User: The target is a bacterial Cupin 2 conserved barrel domain-containing protein.

Target sequence: MSAHDIPPVTDEERSRWPAHGVVKLEKPFIDARGMIQPLVDEMMRSAVMIKSKAGSIRANHYHKTDWHYCYVIAGQVEYFHRPTGSNDEPAVIVVNEGEMVFTPPMVDHGMRFPVDTVFLTLGRNPRDQATYESDVVRVEFVPTEGWTSWSPGEAQSRGDDEKGGDD

Starting minibinder: SEEETEEAIAKFEARLAQSTDPSVRSFLKSMIVYLREMPGQSPLTSLGYVDWLADMFRAQKKARGEDNSDELDALIAEAKAIIAAR

The two are predicted to dock like this:
């Protein structure tokens, strides 16, 4: 399947979506060697690790078909969300180190980083620029004043981070 | 079909034109956007989305210290009926 052919969301996919909010993680396996924390046991088409500096903001968009999990490896995410198309004030969830948040399609979401943060995004769709751009719709619903956001004309070989790298 | 999806959108638009409750209006706007952006989704997948959307609206009202309204609950049921008829 080409990078531009995004399969539609299926009934099977939708049936496995977690409840709204922070994902209820499975119980970790713990023994004398340490710990194994199950995160996602589904077919995913992409995995992206994102490092965000304190004071930055990402996302401010929705996806037409993509859904994803964002797991905080280190730091903290202020995760803003609202139903796409609504005029509601966004709700906020503070996602701490070791926690994960799920975002389905057609949910506006924005992410602020009050501290240096590393998080893993596991996505339903491939993450190449063409596929990402065909599916993302930008909505500036979380104000960016006072936060470092993507700035046109300053991107280098890192390319299209806001187009292909941030959820 | 596209024709059935447009009929559903028209029903939601008619309901939106008659609605003054902000939560009802927001839910209807979200449904209209969903149907426009996601043509060709099966009724079962669309019903699942309505459930997830309903949970999100209820959670937001609770976070604001508001109770669910009978009007919103009735609208959710109406939306599911419209979607299932496709």
């Amino acid at each position: 399947m080409s990078a531009h052919d995004i399969p539609p969301v299926t009934d099977e996919e939708r049936s496995r979506w977690p409840a709204h909010g922070v994902v209820k993680l499975e119980k970790p396996f713990i023994d004398a060697r340490g710990m194994i924390q199950p995160l996602v046991d589904e077919m995913m088409r992409s995995a992206v690790m994102i490092k965000s500096k304190a004071g930055s903001i990402r996302a401010n968009h929705y996806h037409k078909t993509d859904w994803h999990y964002c797991y905080v490896i280190a730091g903290q995410v202020e995760y803003f969300h609202r139903p796409t198309g609504s005029n509601d004030e966004p709700a906020v969830i503070v996602v701490n180190e070791g926690e994960m948040v799920f975002t389905p399609p057609m949910v506006d979401h924005g992410m602020r980083f009050p501290v240096d943060t590393v998080f893993l995004t596991l996505g339903r769709n491939p993450r190449d620029q063409a596929t990402y751009e065909s599916d993302v719709v930008r909505v500036e619903f979380v104000p960016t004043e006072g936060w470092t956001s993507w700035s046109p004309g300053e991107a280098q070989s890192r390319g299209d981070d806001e187009k292909g790298g941030d959820d | 079909s596209e024709e059935e999806t447009e009929e559903a959108i028209a029903k939601f638009e008619a309901r939106l034109a008659q609605s003054t409750d902000p939560s009802v209006r927001s839910f209807l706007k979200s449904m209209i956007v969903y149907l426009r952006e996601m043509p060709g989704q099966s009724p079962l997948t669309s019903l699942g989305y309505v459930d997830w959307l309903a949970d999100m609206f209820r959670a937001q009202k609770k976070a604001r210290g508001e109770d669910n309204s009978d009007e919103l609950d009735a609208l959710i049921a109406e939306a599911k009926a419209i979607i299932a008829a496709r």

Model: All structures and binding changes here are computational predictions, not experimental observations.

User: In the binder, Ser26 on helix 2 touches target Ser86 and hydrogen-bonds to Asp88, while Met56 on helix 3 rests against target His20, Arg82, Pro83 and Val107. Would binding be better or worse after S26N with M56E?

Model: Better, by prediction, so this variant becomes the incumbent. Asn26 keeps serine's contacts and adds a hydrogen bond to target Asn87's backbone. Glu56 trades packing for a hydrogen bond to target His20. Either mutation could be responsible.

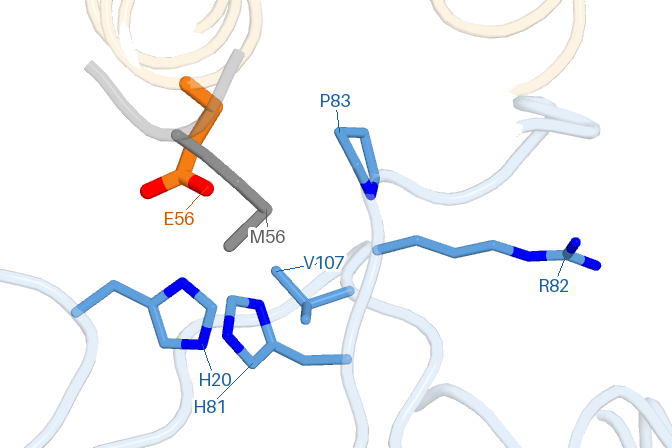
M56E near target His20, Pro83 and Val107, with the old side chain gray, the new one orange and target residues blue. Throughout, dashed lines are the polar contacts of just the one model drawn; the discussion ignores those that don't recur across predictions.

User: Comment on whether N26Q favours or disfavours binding, given Asn26's hydrogen bonds to target Asn87 and Asp88.

Model: It is predicted to disfavour binding. Gln26 keeps the Asn87 bond but only packs against Asp88. The extra methylene probably carries the amide out of position.

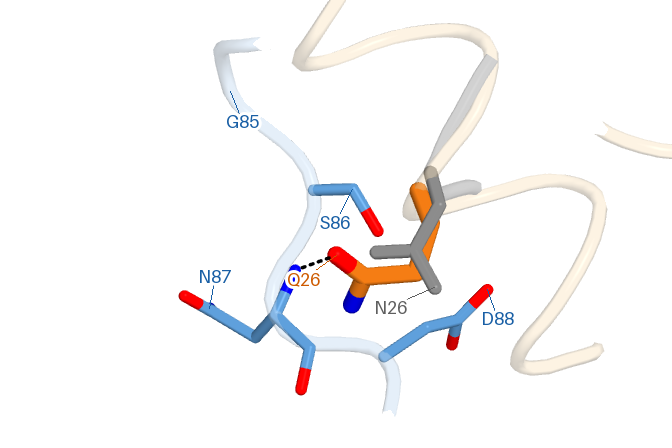
N26Q beside target Ser86, Asn87 and Asp88.

User: Binder Glu37, on helix 2, hydrogen-bonds to target Tyr62, salt-bridges Lys64 and touches Met106. Binder Arg64, on helix 3, grazes target Asp88. Classify E37A with R64Y as affinity-enhancing, affinity-reducing or neutral.

Model: Strongly affinity-reducing in the model, with no reliable placement on the target. Losing glutamate's polar contacts is the likelier cause, though the mutations are not separated.

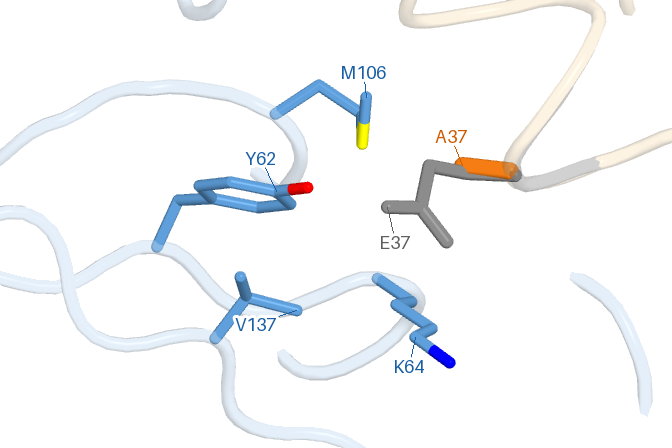
E37A overlaid near target Tyr62, Lys64 and Met106.

User: Should I prioritize N26T, replacing the amide that bonds to target Asn87 and Asp88?

Model: No, predicted binding falls sharply, and no convincing complex emerges. Threonine branches close to the backbone and may fit this spot poorly.

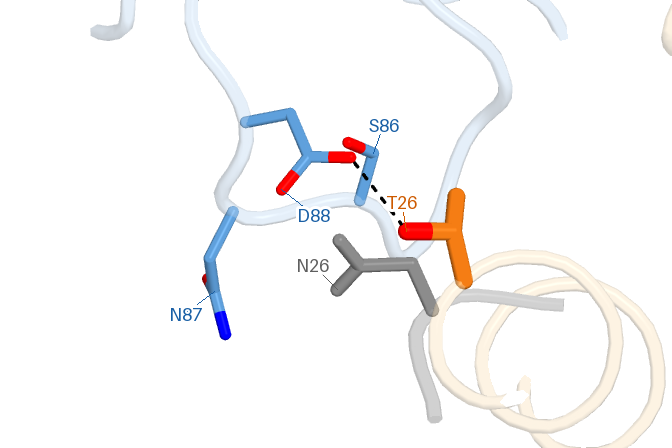
N26T beside target Ser86, Asn87 and Asp88.

User: In the incumbent, Thr45 on helix 3 only brushes target Val9, Thr10, Asp11 and Arg14. Is T45V an upgrade or a downgrade?

Model: A predicted upgrade, and the new incumbent. Val45 packs against target Val9 and Arg14. Swapping a hydroxyl for a methyl preserves the shape and probably suits the nonpolar parts of those residues.

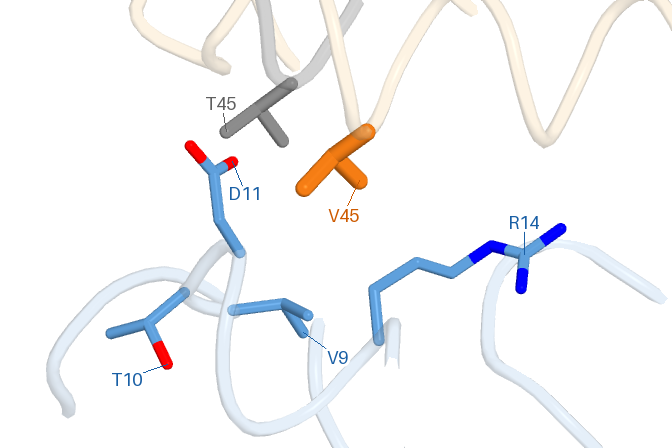
T45V among target Val9, Thr10, Asp11 and Arg14.

User: Binder Ser30, on helix 2, hydrogen-bonds to the backbone of target Thr84 and Ser86, next to Asn26's site. Report the expected outcome of N26Y with S30L.

Model: Likely much impaired, and the binding arrangement becomes uncertain. Two larger side chains may crowd the target loop while giving up its hydrogen bonds, but their effects cannot be separated.

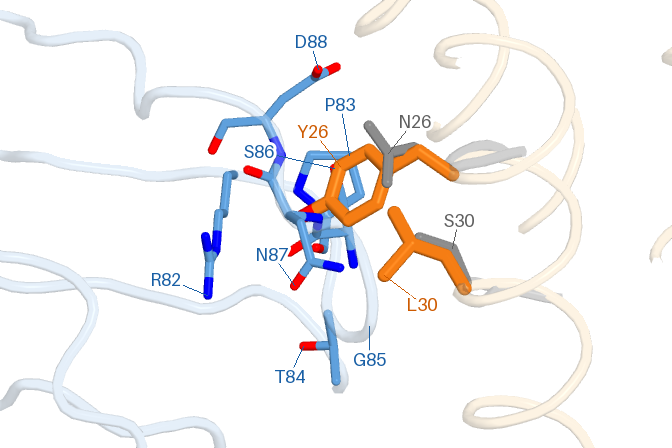
N26Y and S30L overlaid along target Arg82 to Asp88.

User: Would binding be better or worse after S30M with V45E, replacing that same serine and the valine against target Val9 and Arg14?

Model: Far worse, the model suggests, with no dependable docking. Methionine lacks serine's hydroxyl, and glutamate puts a negative charge near target Asp11. Either could hurt.

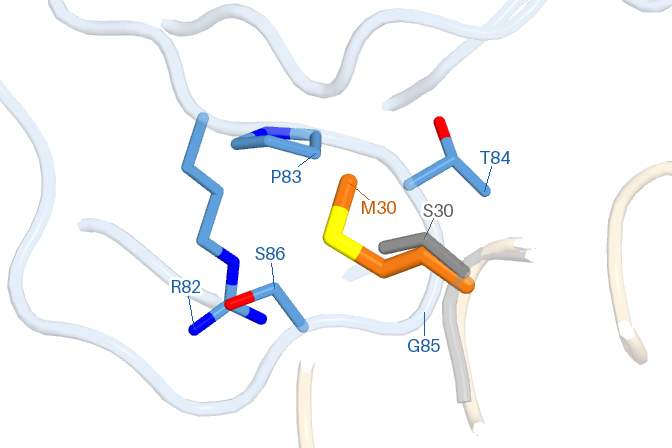
S30M overlaid near target Thr84, Gly85 and Ser86.

User: Binder Val33, on helix 2, sits against target Gly85, and loop residue Ser42 hydrogen-bonds to target Asp11. Do V33I and S42I together favour binding?

Model: They strongly disfavour predicted binding. Ile33 only skims the target, and Ile42 makes no lasting contact. Binder Ser46 picks up a bond to Asp11, but binder Leu44 and Val45 lose their packing, suggesting this end of the interface shifts. Neither mutation can be singled out.

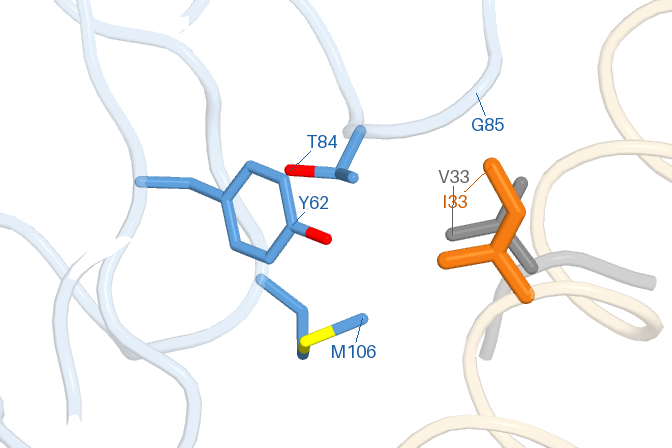
V33I near target Tyr62, Thr84, Gly85 and Met106.

User: How would you classify V45D, which replaces the valine packed against target Val9 and Arg14?

Model: Affinity-reducing, as modelled. Asp45 touches target Thr10 and forms hydrogen bonds involving backbone atoms with Asp11 and Arg14, but valine's packing goes, as does binder Ser42's bond to Asp11. A nonpolar side chain seems more useful here than a carboxylate.

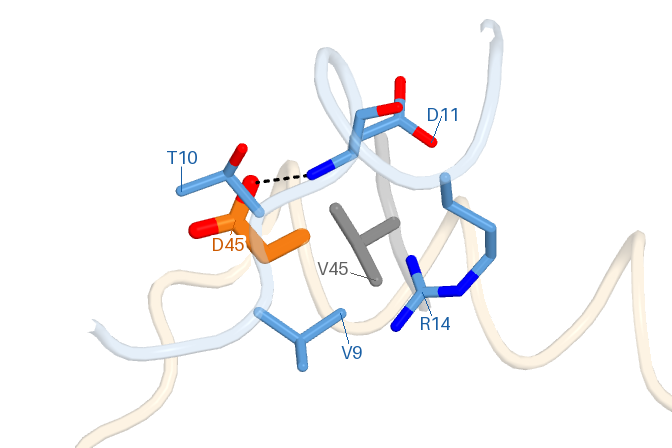
V45D among target Val9, Thr10, Asp11 and Arg14.

User: In the incumbent, Glu56 lies against target Pro83. Should I prioritize E56D?

Model: No, expected binding drops steeply. Asp56 scarcely reaches Pro83, and binder Trp52 also loses touch with that proline. Since the charge is unchanged, side-chain length probably matters.

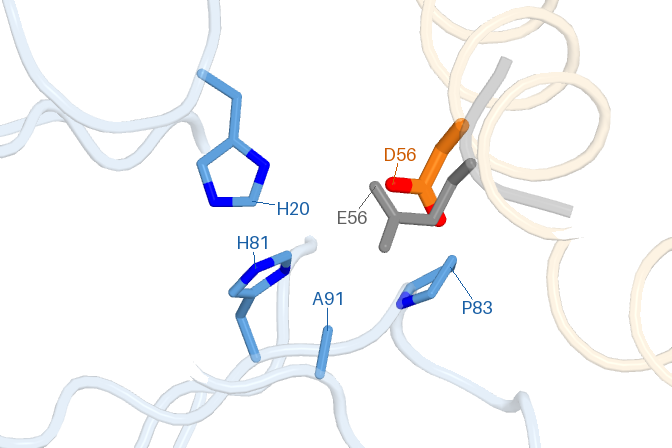
E56D near target His20, His81 and Pro83.

User: Binder Leu53 and Phe57, on helix 3, both press on target Pro83. Is L53M with F57L an upgrade or a downgrade?

Model: A predicted downgrade. Both replacements still touch Pro83, so the contacts do not explain it. Losing an aromatic face against the proline ring is one possibility.

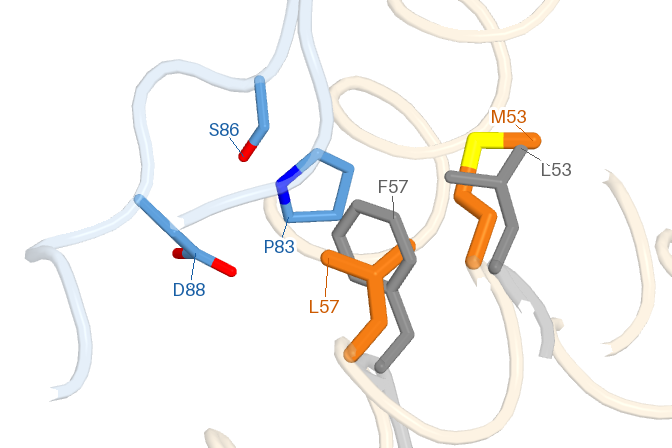
L53M and F57L near target Pro83, Ser86 and Asp88.

User: Report the expected outcome of N26H, at the asparagine bonded to target Asn87 and Asp88.

Model: Likely severely impaired, with no trustworthy bound structure. Histidine can form hydrogen bonds, but its ring may not reproduce asparagine's compact geometry.

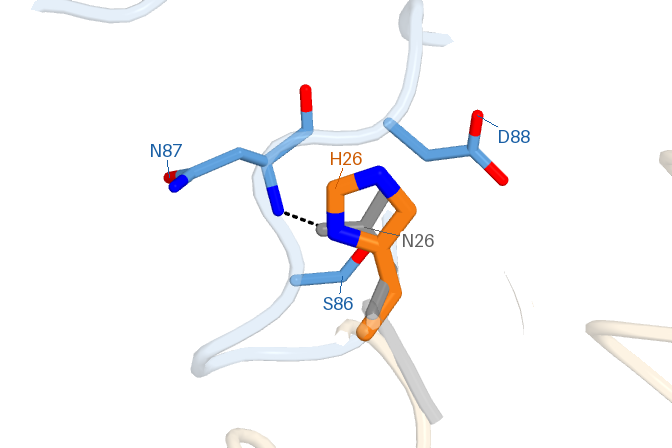
N26H beside target Ser86, Asn87 and Asp88.

User: Glu56 contacts target Pro83, and binder Gln60, a helical turn away, lightly touches target Pro83 and Asp88. Better or worse after E56M with Q60F?

Model: Much worse, by prediction. Met56 packs against target Pro83 and Val107, and Phe60 spreads over His81 to Pro83, Asp88, Pro90 and Ala91. However, binder Ser42 and Leu44 lose target Asp11, and Val45 loses Val9. Together, the mutations may tilt the binder, gaining contact at one end at the other's expense.

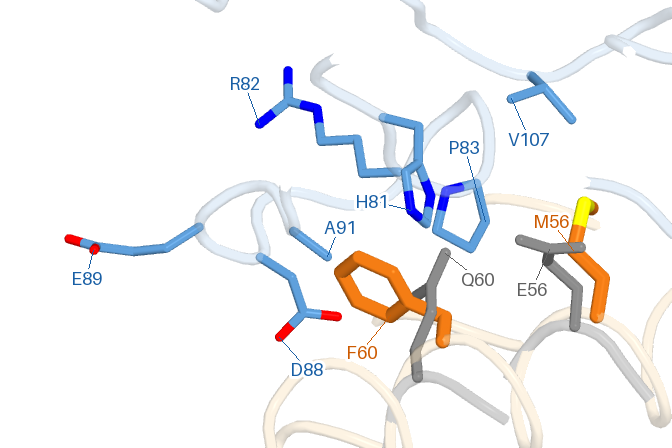
E56M and Q60F near target His81, Pro83, Asp88 and Val107, with the old binder overlaid on the new pose.

User: Binder Met38, in the loop after helix 2, leans on target Lys64. Comment on whether M38V favours binding.

Model: It favours binding in the model and becomes the incumbent. Val38 touches the same lysine, so the contacts offer no explanation. A shorter, less flexible side chain may be easier to hold in place.

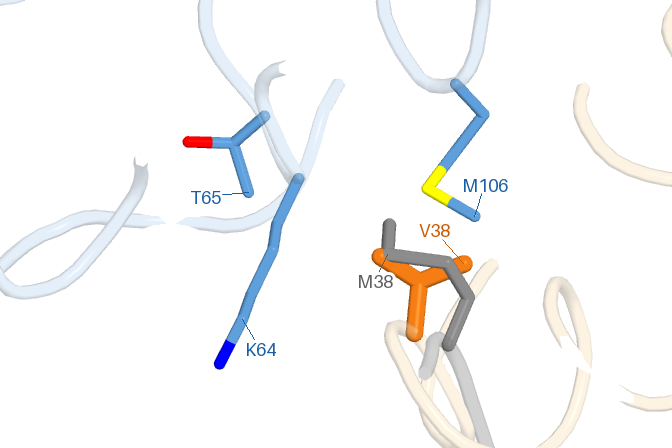
M38V near target Lys64, Thr65 and Met106.

User: Binder Tyr34, on helix 2, packs against target Met106. Classify Y34F.

Model: Neutral for predicted affinity, so the incumbent stays. Phe34 keeps the Met106 contact, suggesting that the hydroxyl adds little.

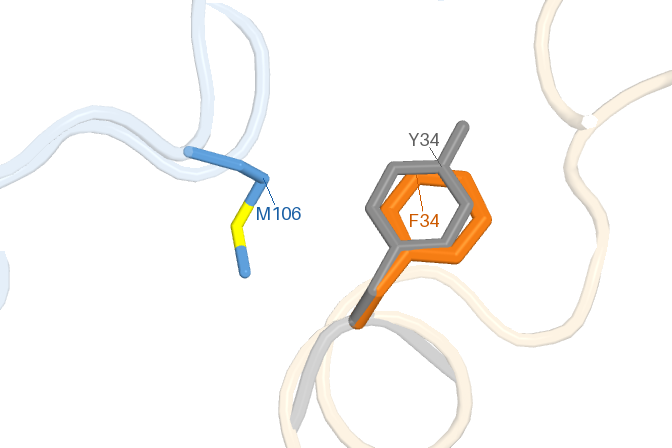
Y34F beside target Met106.

User: Which design is best overall?

Model: The one carrying S26N, M38V, T45V and M56E. It is predicted to bind far better than the start, with a confidently modelled interface.

Final sequence: SEEETEEAIAKFEARLAQSTDPSVRNFLKSMIVYLREVPGQSPLVSLGYVDWLADEFRAQKKARGEDNSDELDALIAEAKAIIAAR

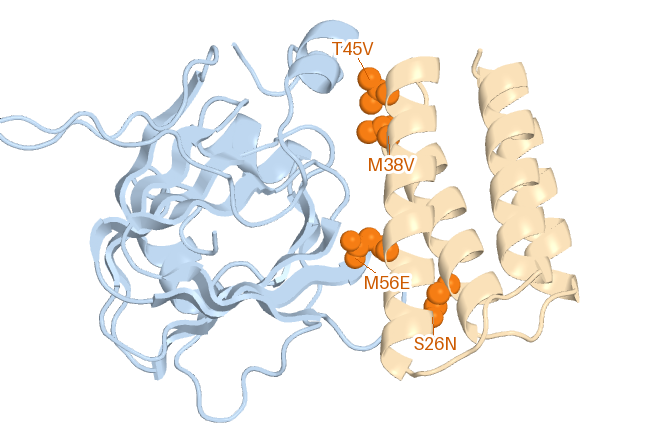
The final complex, with the target pale blue, the binder pale orange and side chains changed from the start as orange spheres.

User: What does this target want from a binder?

Model: The predictions favour compact hydrogen-bonding residues facing the target's Thr84 to Asp88 loop, namely binder Asn26 and Ser30. They also favour keeping Glu37 against target Tyr62 and Lys64, and Ser42 against target Asp11, although positions 30, 37 and 42 change only in paired mutations.

Valine suits binder position 38, beside target Lys64, and position 45, against target Val9 and Arg14. Either tyrosine or phenylalanine serves at 34, on target Met106. Binder Trp52, Leu53, Glu56 and Phe57 surround target Pro83, and Tyr49 bonds to the Met106 backbone, though positions 49 and 52 are untested.

The predictions argue against glutamine, threonine or histidine at 26, aspartate at 45 or 56, and added bulk that gains local contact while loosening the hold around target Val9 and Asp11.